# Design review: a nanobody against an arachnid protein tyrosine phosphatase

The starting design was a 122-residue nanobody set against the strands of an arachnid protein tyrosine phosphatase and the neighbouring helix and loops. All structures and outcomes described here were predicted by a structural model and, though plausible, have not been verified by experiment.

Target sequence: MGSKRCKSRPKNRYKDIVPYDKSRVILPKCDGIPGSDYINASYVKGASGALAYIAAQGPLPNTVIDFWRMIWVCDVQVVVMACNEKESGKNKCENYWPCKGEIKHYGNISVELIETSQICPDFLVRTLLVKCDSEMRDVYQFHYTSWPDHGIPDTVQPILELVRLMRDCQASETVPIVVHCSAGCGRTGTICAVDFVWACLRQGKLSEDFSLFPNCFRT

Starting nanobody: QVQLQESGGGLVQAGGSLRLSCAASGNTIMIRIKGWYRQAPGKEREFVASISALGDINYADSVKGRFTISRDNAKNTVYLQMNSLKPEDTAVYYCAVGFRVRGRYNEYDYYWGQGTQVTVSS

Predicted complex (target, then binder):
Amino acid sequence: MGSKRCKSRPKNRYKDIVPYDKSRVILPKCDGIPGSDYINASYVKGASGALAYIAAQGPLPNTVIDFWRMIWVCDVQVVVMACNEKESGKNKCENYWPCKGEIKHYGNISVELIETSQICPDFLVRTLLVKCDSEMRDVYQFHYTSWPDHGIPDTVQPILELVRLMRDCQASETVPIVVHCSAGCGRTGTICAVDFVWACLRQGKLSEDFSLFPNCFRT
Amino acid sequence: QVQLQESGGGLVQAGGSLRLSCAASGNTIMIRIKGWYRQAPGKEREFVASISALGDINYADSVKGRFTISRDNAKNTVYLQMNSLKPEDTAVYYCAVGFRVRGRYNEYDYYWGQGTQVTVSS
């Protein structure tokens, strides 16, 4: 099943990597704007059967507003970024968050950086204050910075700690977690799979709670 | 969940100083405000000082100029430096951390420590 490609081609980072129509995230249409309901992002089921994840491409300059619209409309509290803005000299993801001391507006959504917490050398968490209409929400962006361009990291402990910490922030699967890299496939799939397996273990094994995952979080 | 460990309480003579520490562990990323409260015997718990994630600091009038709140984000620790202590500062001092109430501006749900006794003798 392919995507609606004619209206949406400029919104895909890679021409051959598009969401299936039946699973794509559909944004509210903006009056008079063709393709305003499109974003390259797909729902993915979690261990509970709920739509626990949104697997998304890294935003483009022309889709950053759509990315924030998705976060707001889907009530997203946690975003996982598994890539950098540039890797090996190539653009992989548009910057979609403000600098310290800055409030950026993405359409009618404003975002302010409250705090950056370097958890370990491999990932950090940005706490973002997001305002739209008369409401404000905290959004936590987990940014894994040391994933190699191809393959998997040499050690998996930081990935396990990232997933543990994101679930401490949000245990429920009833609100999706956005996971993206550049294309929204490989690294994104790995993170979703780790969380899925963890959720299965928690459901089925009371004696195997989180003692199996070393705590790299410094608090 | 968050665990809070207070330390630094004790007995001190009037005019003296103490430094309280509160180390937070567990999921501390969601903490938006940290503070100190105190409760003297037979009295209600009262606000002493707070510091928000953005660095906004507030003090109760009774401690302004004598107490200083500070933090070390790398250690997830908040401090209360108490100078020029008076007998009326005698109380159990509680560390508190606040989590944002979703959809509400500047409202917090608080989680409390066990408390540490401060006794100021005349």

Numbering is sequential along each chain. In CDR1, I29 and M30 lay on a largely hydrophobic target patch formed by V125, Y140, L165 and C169. Binder N27 hydrogen-bonded to the backbone of target D168, and R32 rested on target T127 and D138. In CDR2, L54 met target I114. In CDR3, R100 and R102 formed salt bridges with target D138 and D75 respectively, while R100 and Y105 leaned on target M136.

## The arginines and the edge of CDR2

The first mutant was R32Y/R102P. Binder R32 had rested on target T127 and D138, while R102 had paired with target D75 and lain along Q77 and R137. The mutant underperformed the starting design by a wide margin in silico, and no reliable pose emerged. Removing positive charges beside target aspartates probably hurt, and proline may have distorted CDR3, but the effects could not be separated.

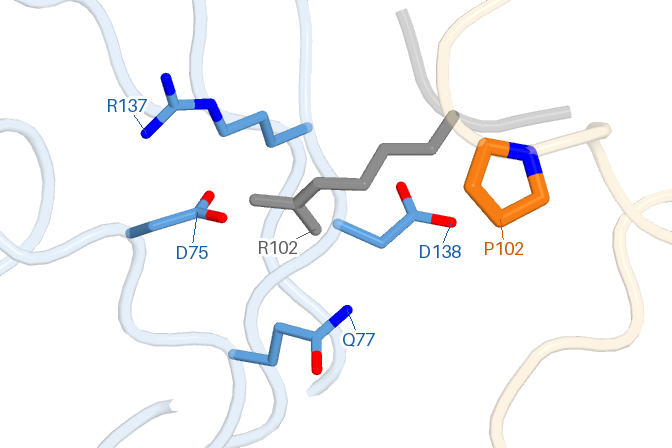
R102P, overlaid on the earlier pose near target D75, Q77, R137 and D138, with the old side chain gray, the new one orange and target residues blue. Dashes in these pictures mark polar contacts in a single prediction; the text counts only contacts that most of the models share.

A53S added a hydroxyl to a CDR2 residue that only grazed target I114 and E115. This mutant outperformed the starting design in silico and became the baseline. Serine grazed the same residues, so the contacts did not explain the gain.

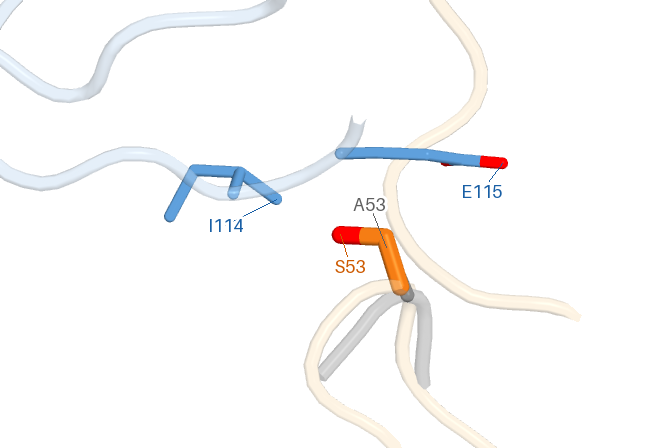
A53S beside target I114 and E115.

R32N replaced an arginine that, in the new baseline, lay against target I114 and formed a salt bridge with D138. In silico it underperformed severely, and the nanobody could not be placed with confidence. Asparagine is shorter and neutral, which suggests that the position depended on arginine's reach, its charge or both.

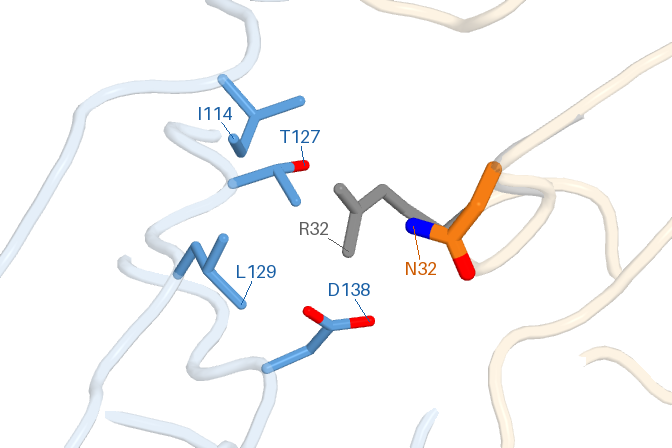
R32N, overlaid on the earlier pose near target I114, T127, L129 and D138.

## CDR3 around target M136

T28I/Y105P changed a CDR1 threonine with no consistent target contact and a CDR3 tyrosine that leaned on target M136. The result was about level with the baseline in silico, and neither substitution was kept. I28 found no stable partner, P105 still met M136, and binder R102 gained a hydrogen bond to the backbone of target D75.

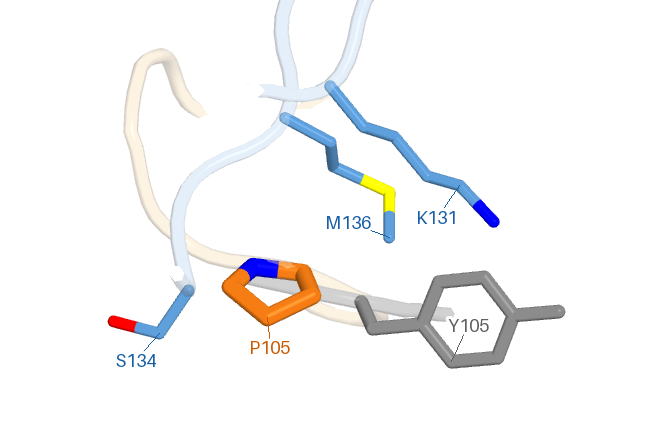
Y105P near target K131, S134 and M136.

N106D put a negative charge on a CDR3 position that had no lasting contact with the target. It roughly matched the baseline in silico and was set aside. The aspartate only brushed target M136, probably too lightly to matter.

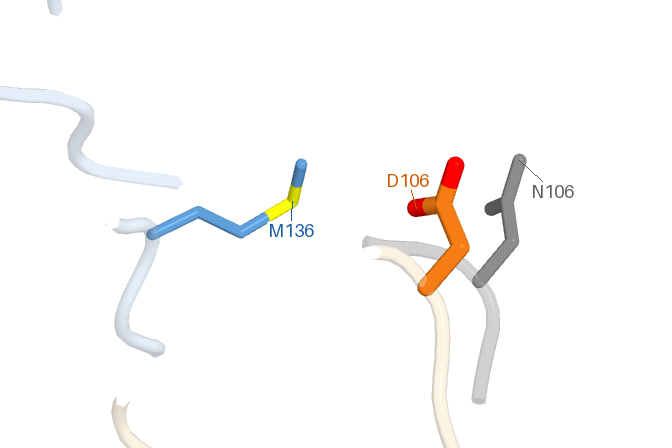
N106D beside target M136.

Y105I exchanged the ring lying on target M136 for a branched aliphatic side chain. Performance in silico was essentially unchanged, so tyrosine stayed. Isoleucine held the M136 contact as proline had, suggesting that nonpolar surface sufficed there without an aromatic ring.

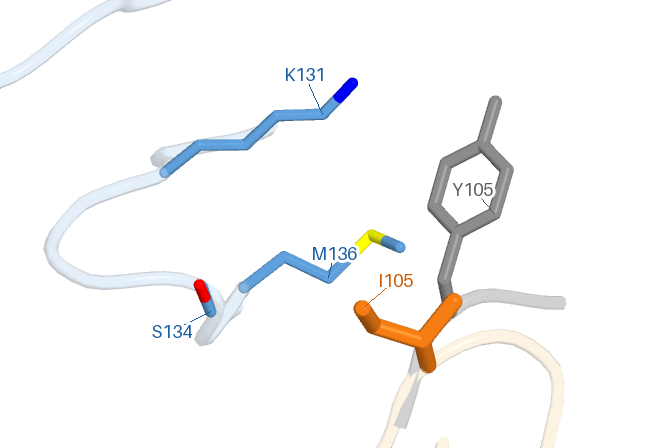
Y105I near target K131, S134 and M136.

## CDR2 against target I114

L54S replaced the leucine resting on target I114 with a small polar residue. It outperformed the baseline in silico and was carried forward with A53S. Serine scarcely reached I114, and binder N27 lost its hydrogen bond to the backbone of target D168. These losses did not account for the improvement, although serine may have suited the loop's shape or solvent exposure better.

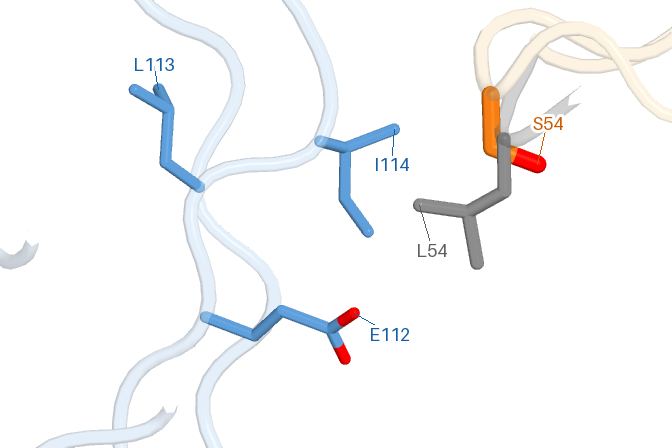
L54S near target E112, L113 and I114.

## The hydrophobic patch and target D75

In I31V/R102Y, the CDR1 isoleucine had made no steady contact, while the arginine had paired with target D75, close to the positive charge of target R137. The mutant underperformed in silico. V31 stayed uninvolved, Y102 hydrogen-bonded to D75 and lay on target Q77 and R137, and binder N27 regained its bond to target D168. A neutral hydrogen bond may have been a poor exchange for the salt bridge, though I31V could also have contributed.

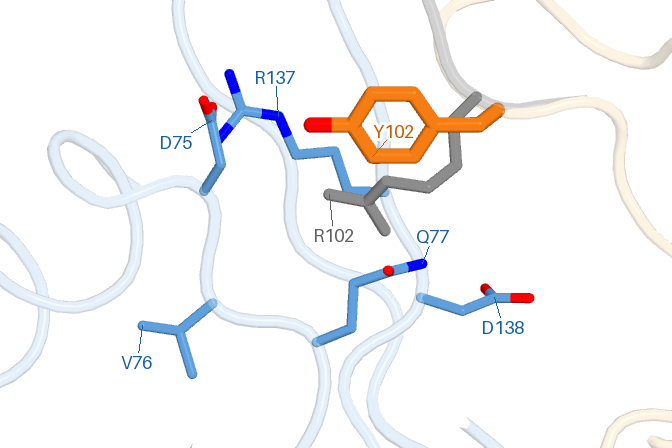
R102Y among target D75, V76, Q77, R137 and D138.

I29M altered the binder residue seated on target V125, Y140 and C169. In silico, the baseline outperformed it. Methionine kept V125 and C169 and reached target L165, but left Y140, and binder framework residue N73 lost a hydrogen bond to target E115. The stiffer, branched isoleucine probably fitted this patch better than a flexible chain.

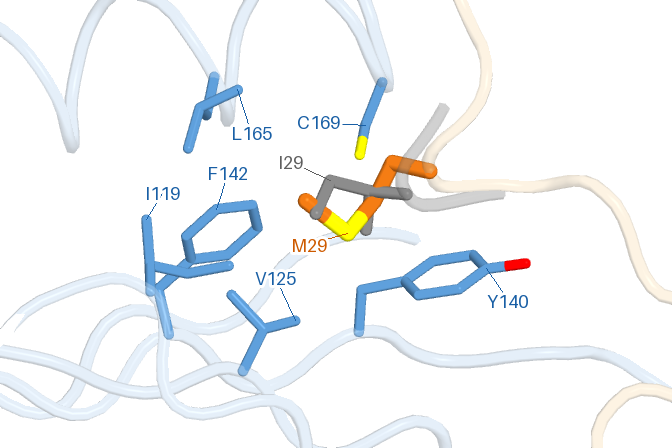
I29M among target V125, Y140, F142, L165 and C169.

M30I/R102Y changed the methionine on target Y140 and C169 together with the arginine paired with target D75. This combination underperformed in silico. I30 kept the methionine's partners, while Y102 lay on target Q77 and V175 with no bond to D75. Binder N27 gained contacts with target D168 and C169, as did R100 with target R137. The lost salt bridge, shared by both R102Y mutants, was a likely cause, though it was not isolated.

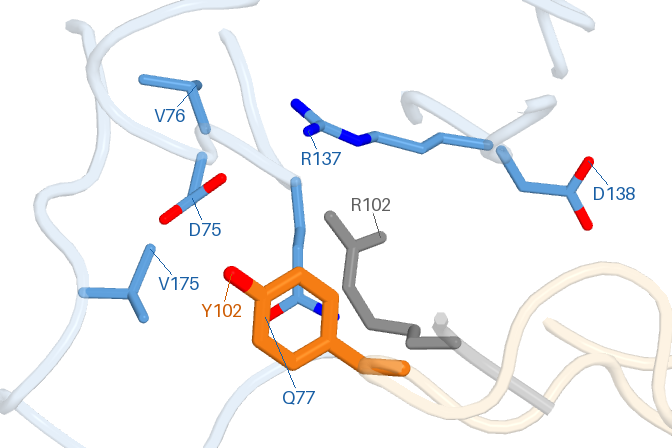
R102Y near target D75, Q77, R137 and V175.

## CDR3 along target E135 to R137

G103A added a methyl group to a binder glycine that skimmed target E135. The mutant underperformed the baseline in silico. Alanine skimmed target M136 instead, and binder N27 recovered its bond to target D168, neither of which explained the decline. The loop may have needed a backbone conformation that glycine adopts more easily.

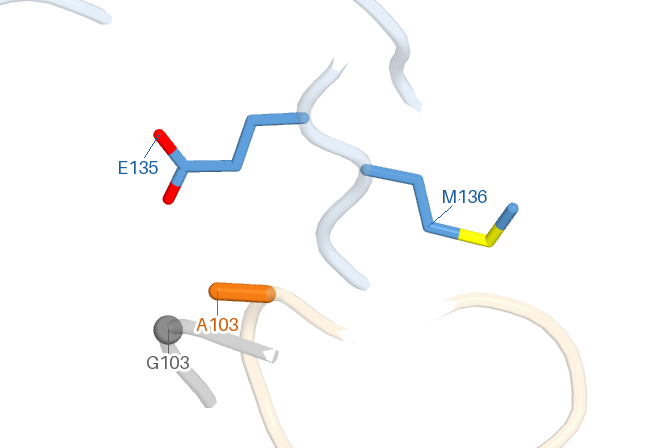
G103A beside target E135 and M136.

N106Y placed a large ring where the baseline's asparagine now lightly touched target M136. In silico, it underperformed. Tyrosine also made only marginal contact with M136, while binder N27 again bonded to target D168. The contacts gave no clear cause, but the ring may have added bulk with nowhere to bury it.

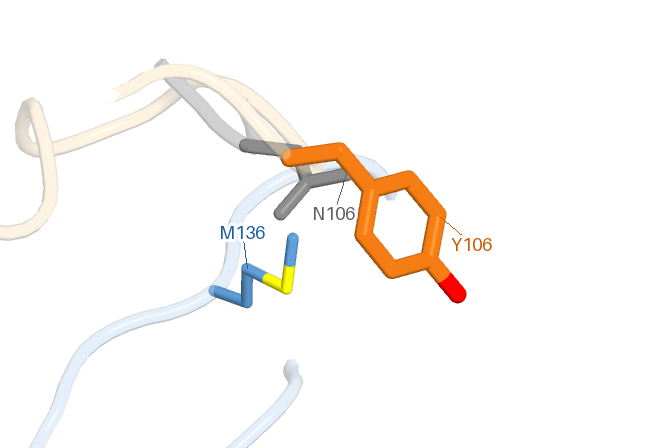
N106Y beside target M136.

R102M/N106Y combined that substitution near target M136 with removal of the charge facing target D75. The pair underperformed heavily in silico. M102 lay only on target Q77 and Y106 had no consistent contact, although binder N27 bonded to target D168. Because the decline exceeded that of N106Y alone, R102M probably added a cost, with the lost salt bridge outweighing any relief of repulsion from target R137.

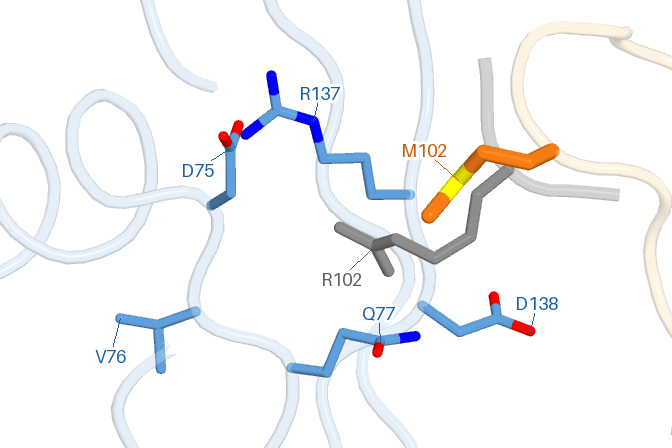
R102M among target D75, V76, Q77, R137 and D138.

## CDR1 by the helix and the flank of CDR3

G26V/I29Y enlarged both a glycine that grazed target D168 and the isoleucine on target V125, Y140 and C169. The baseline far outperformed this mutant in silico. V26 made no lasting contact. Y29 kept the isoleucine's partners, added target I119 and F142, and hydrogen-bonded through its backbone to target T127. Binder R102 also gained bonds to the backbone of target V76 and D138. The broader contacts left the result unexplained: the ring may have crowded the patch, or valine may have strained the loop.

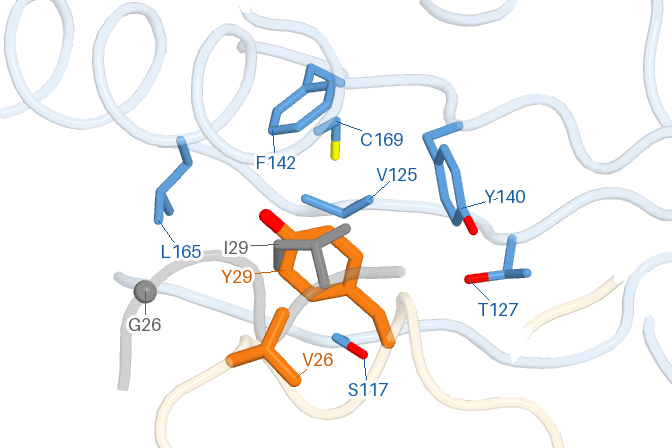
G26V and I29Y with target V125, T127, Y140, F142 and C169.

G26K/N106D introduced charges at two peripheral binder positions, which had lightly touched target D168 and M136 respectively. The mutant outperformed the baseline in silico, and both substitutions were kept. K26 still only grazed D168, whereas D106 settled against M136. Binder N27 gained hydrogen bonds with D168 involving each residue's backbone, and R102 bonded to the backbone of target D138. Since N106D alone had been neutral on an earlier baseline, attraction between lysine and the acidic D168 was a plausible contributor, but G26K was never tested alone.

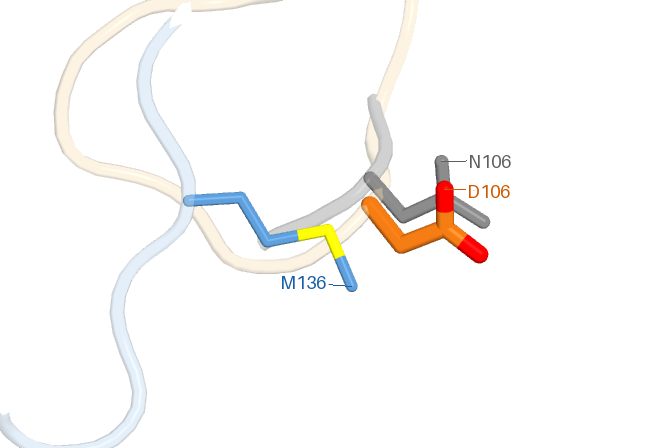
N106D beside target M136.

## The whole interface

The best design carried G26K/A53S/L54S/N106D. It far outperformed the starting design in silico, and its interface was predicted with confidence.

Final nanobody: QVQLQESGGGLVQAGGSLRLSCAASKNTIMIRIKGWYRQAPGKEREFVASISSSGDINYADSVKGRFTISRDNAKNTVYLQMNSLKPEDTAVYYCAVGFRVRGRYDEYDYYWGQGTQVTVSS

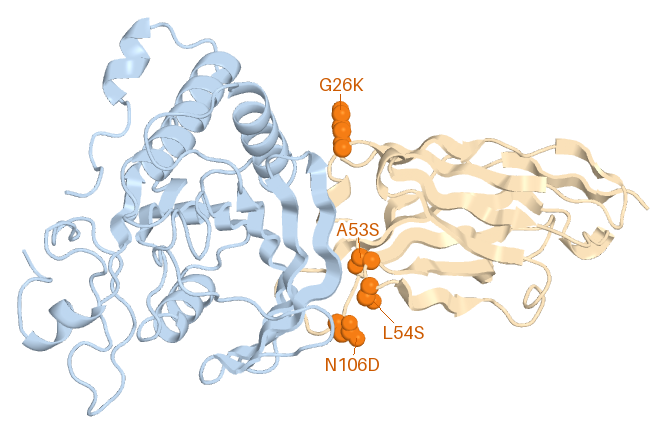
The final complex, with the target pale blue, the binder pale orange and the side chains that differ from the start as orange spheres.

The predictions favored a hydrophobic CDR1 anchor supported by arginines facing the target's acidic residues. Binder I29 and M30 covered the patch around target Y140 and C169, with isoleucine preferred over methionine at 29, while N27 supplied hydrogen bonds to target D168. Binder R32 and R100 paired with target D138, R102 with target D75, and framework R71 with target E115, which also bonded to binder N73. The evidence for keeping R32 was direct, whereas R102 was only replaced alongside other substitutions, always with a decline.

At the binder's periphery, the predictions favored serine at 53 and 54, glycine at 103, and lysine at 26 together with aspartate at 106. Position 105 accepted different side chains that offered nonpolar surface to target M136. They argued against neutralizing R32 or R102, placing tyrosine at 106, or combining valine at 26 with tyrosine at 29, even where the modelled contacts looked more extensive.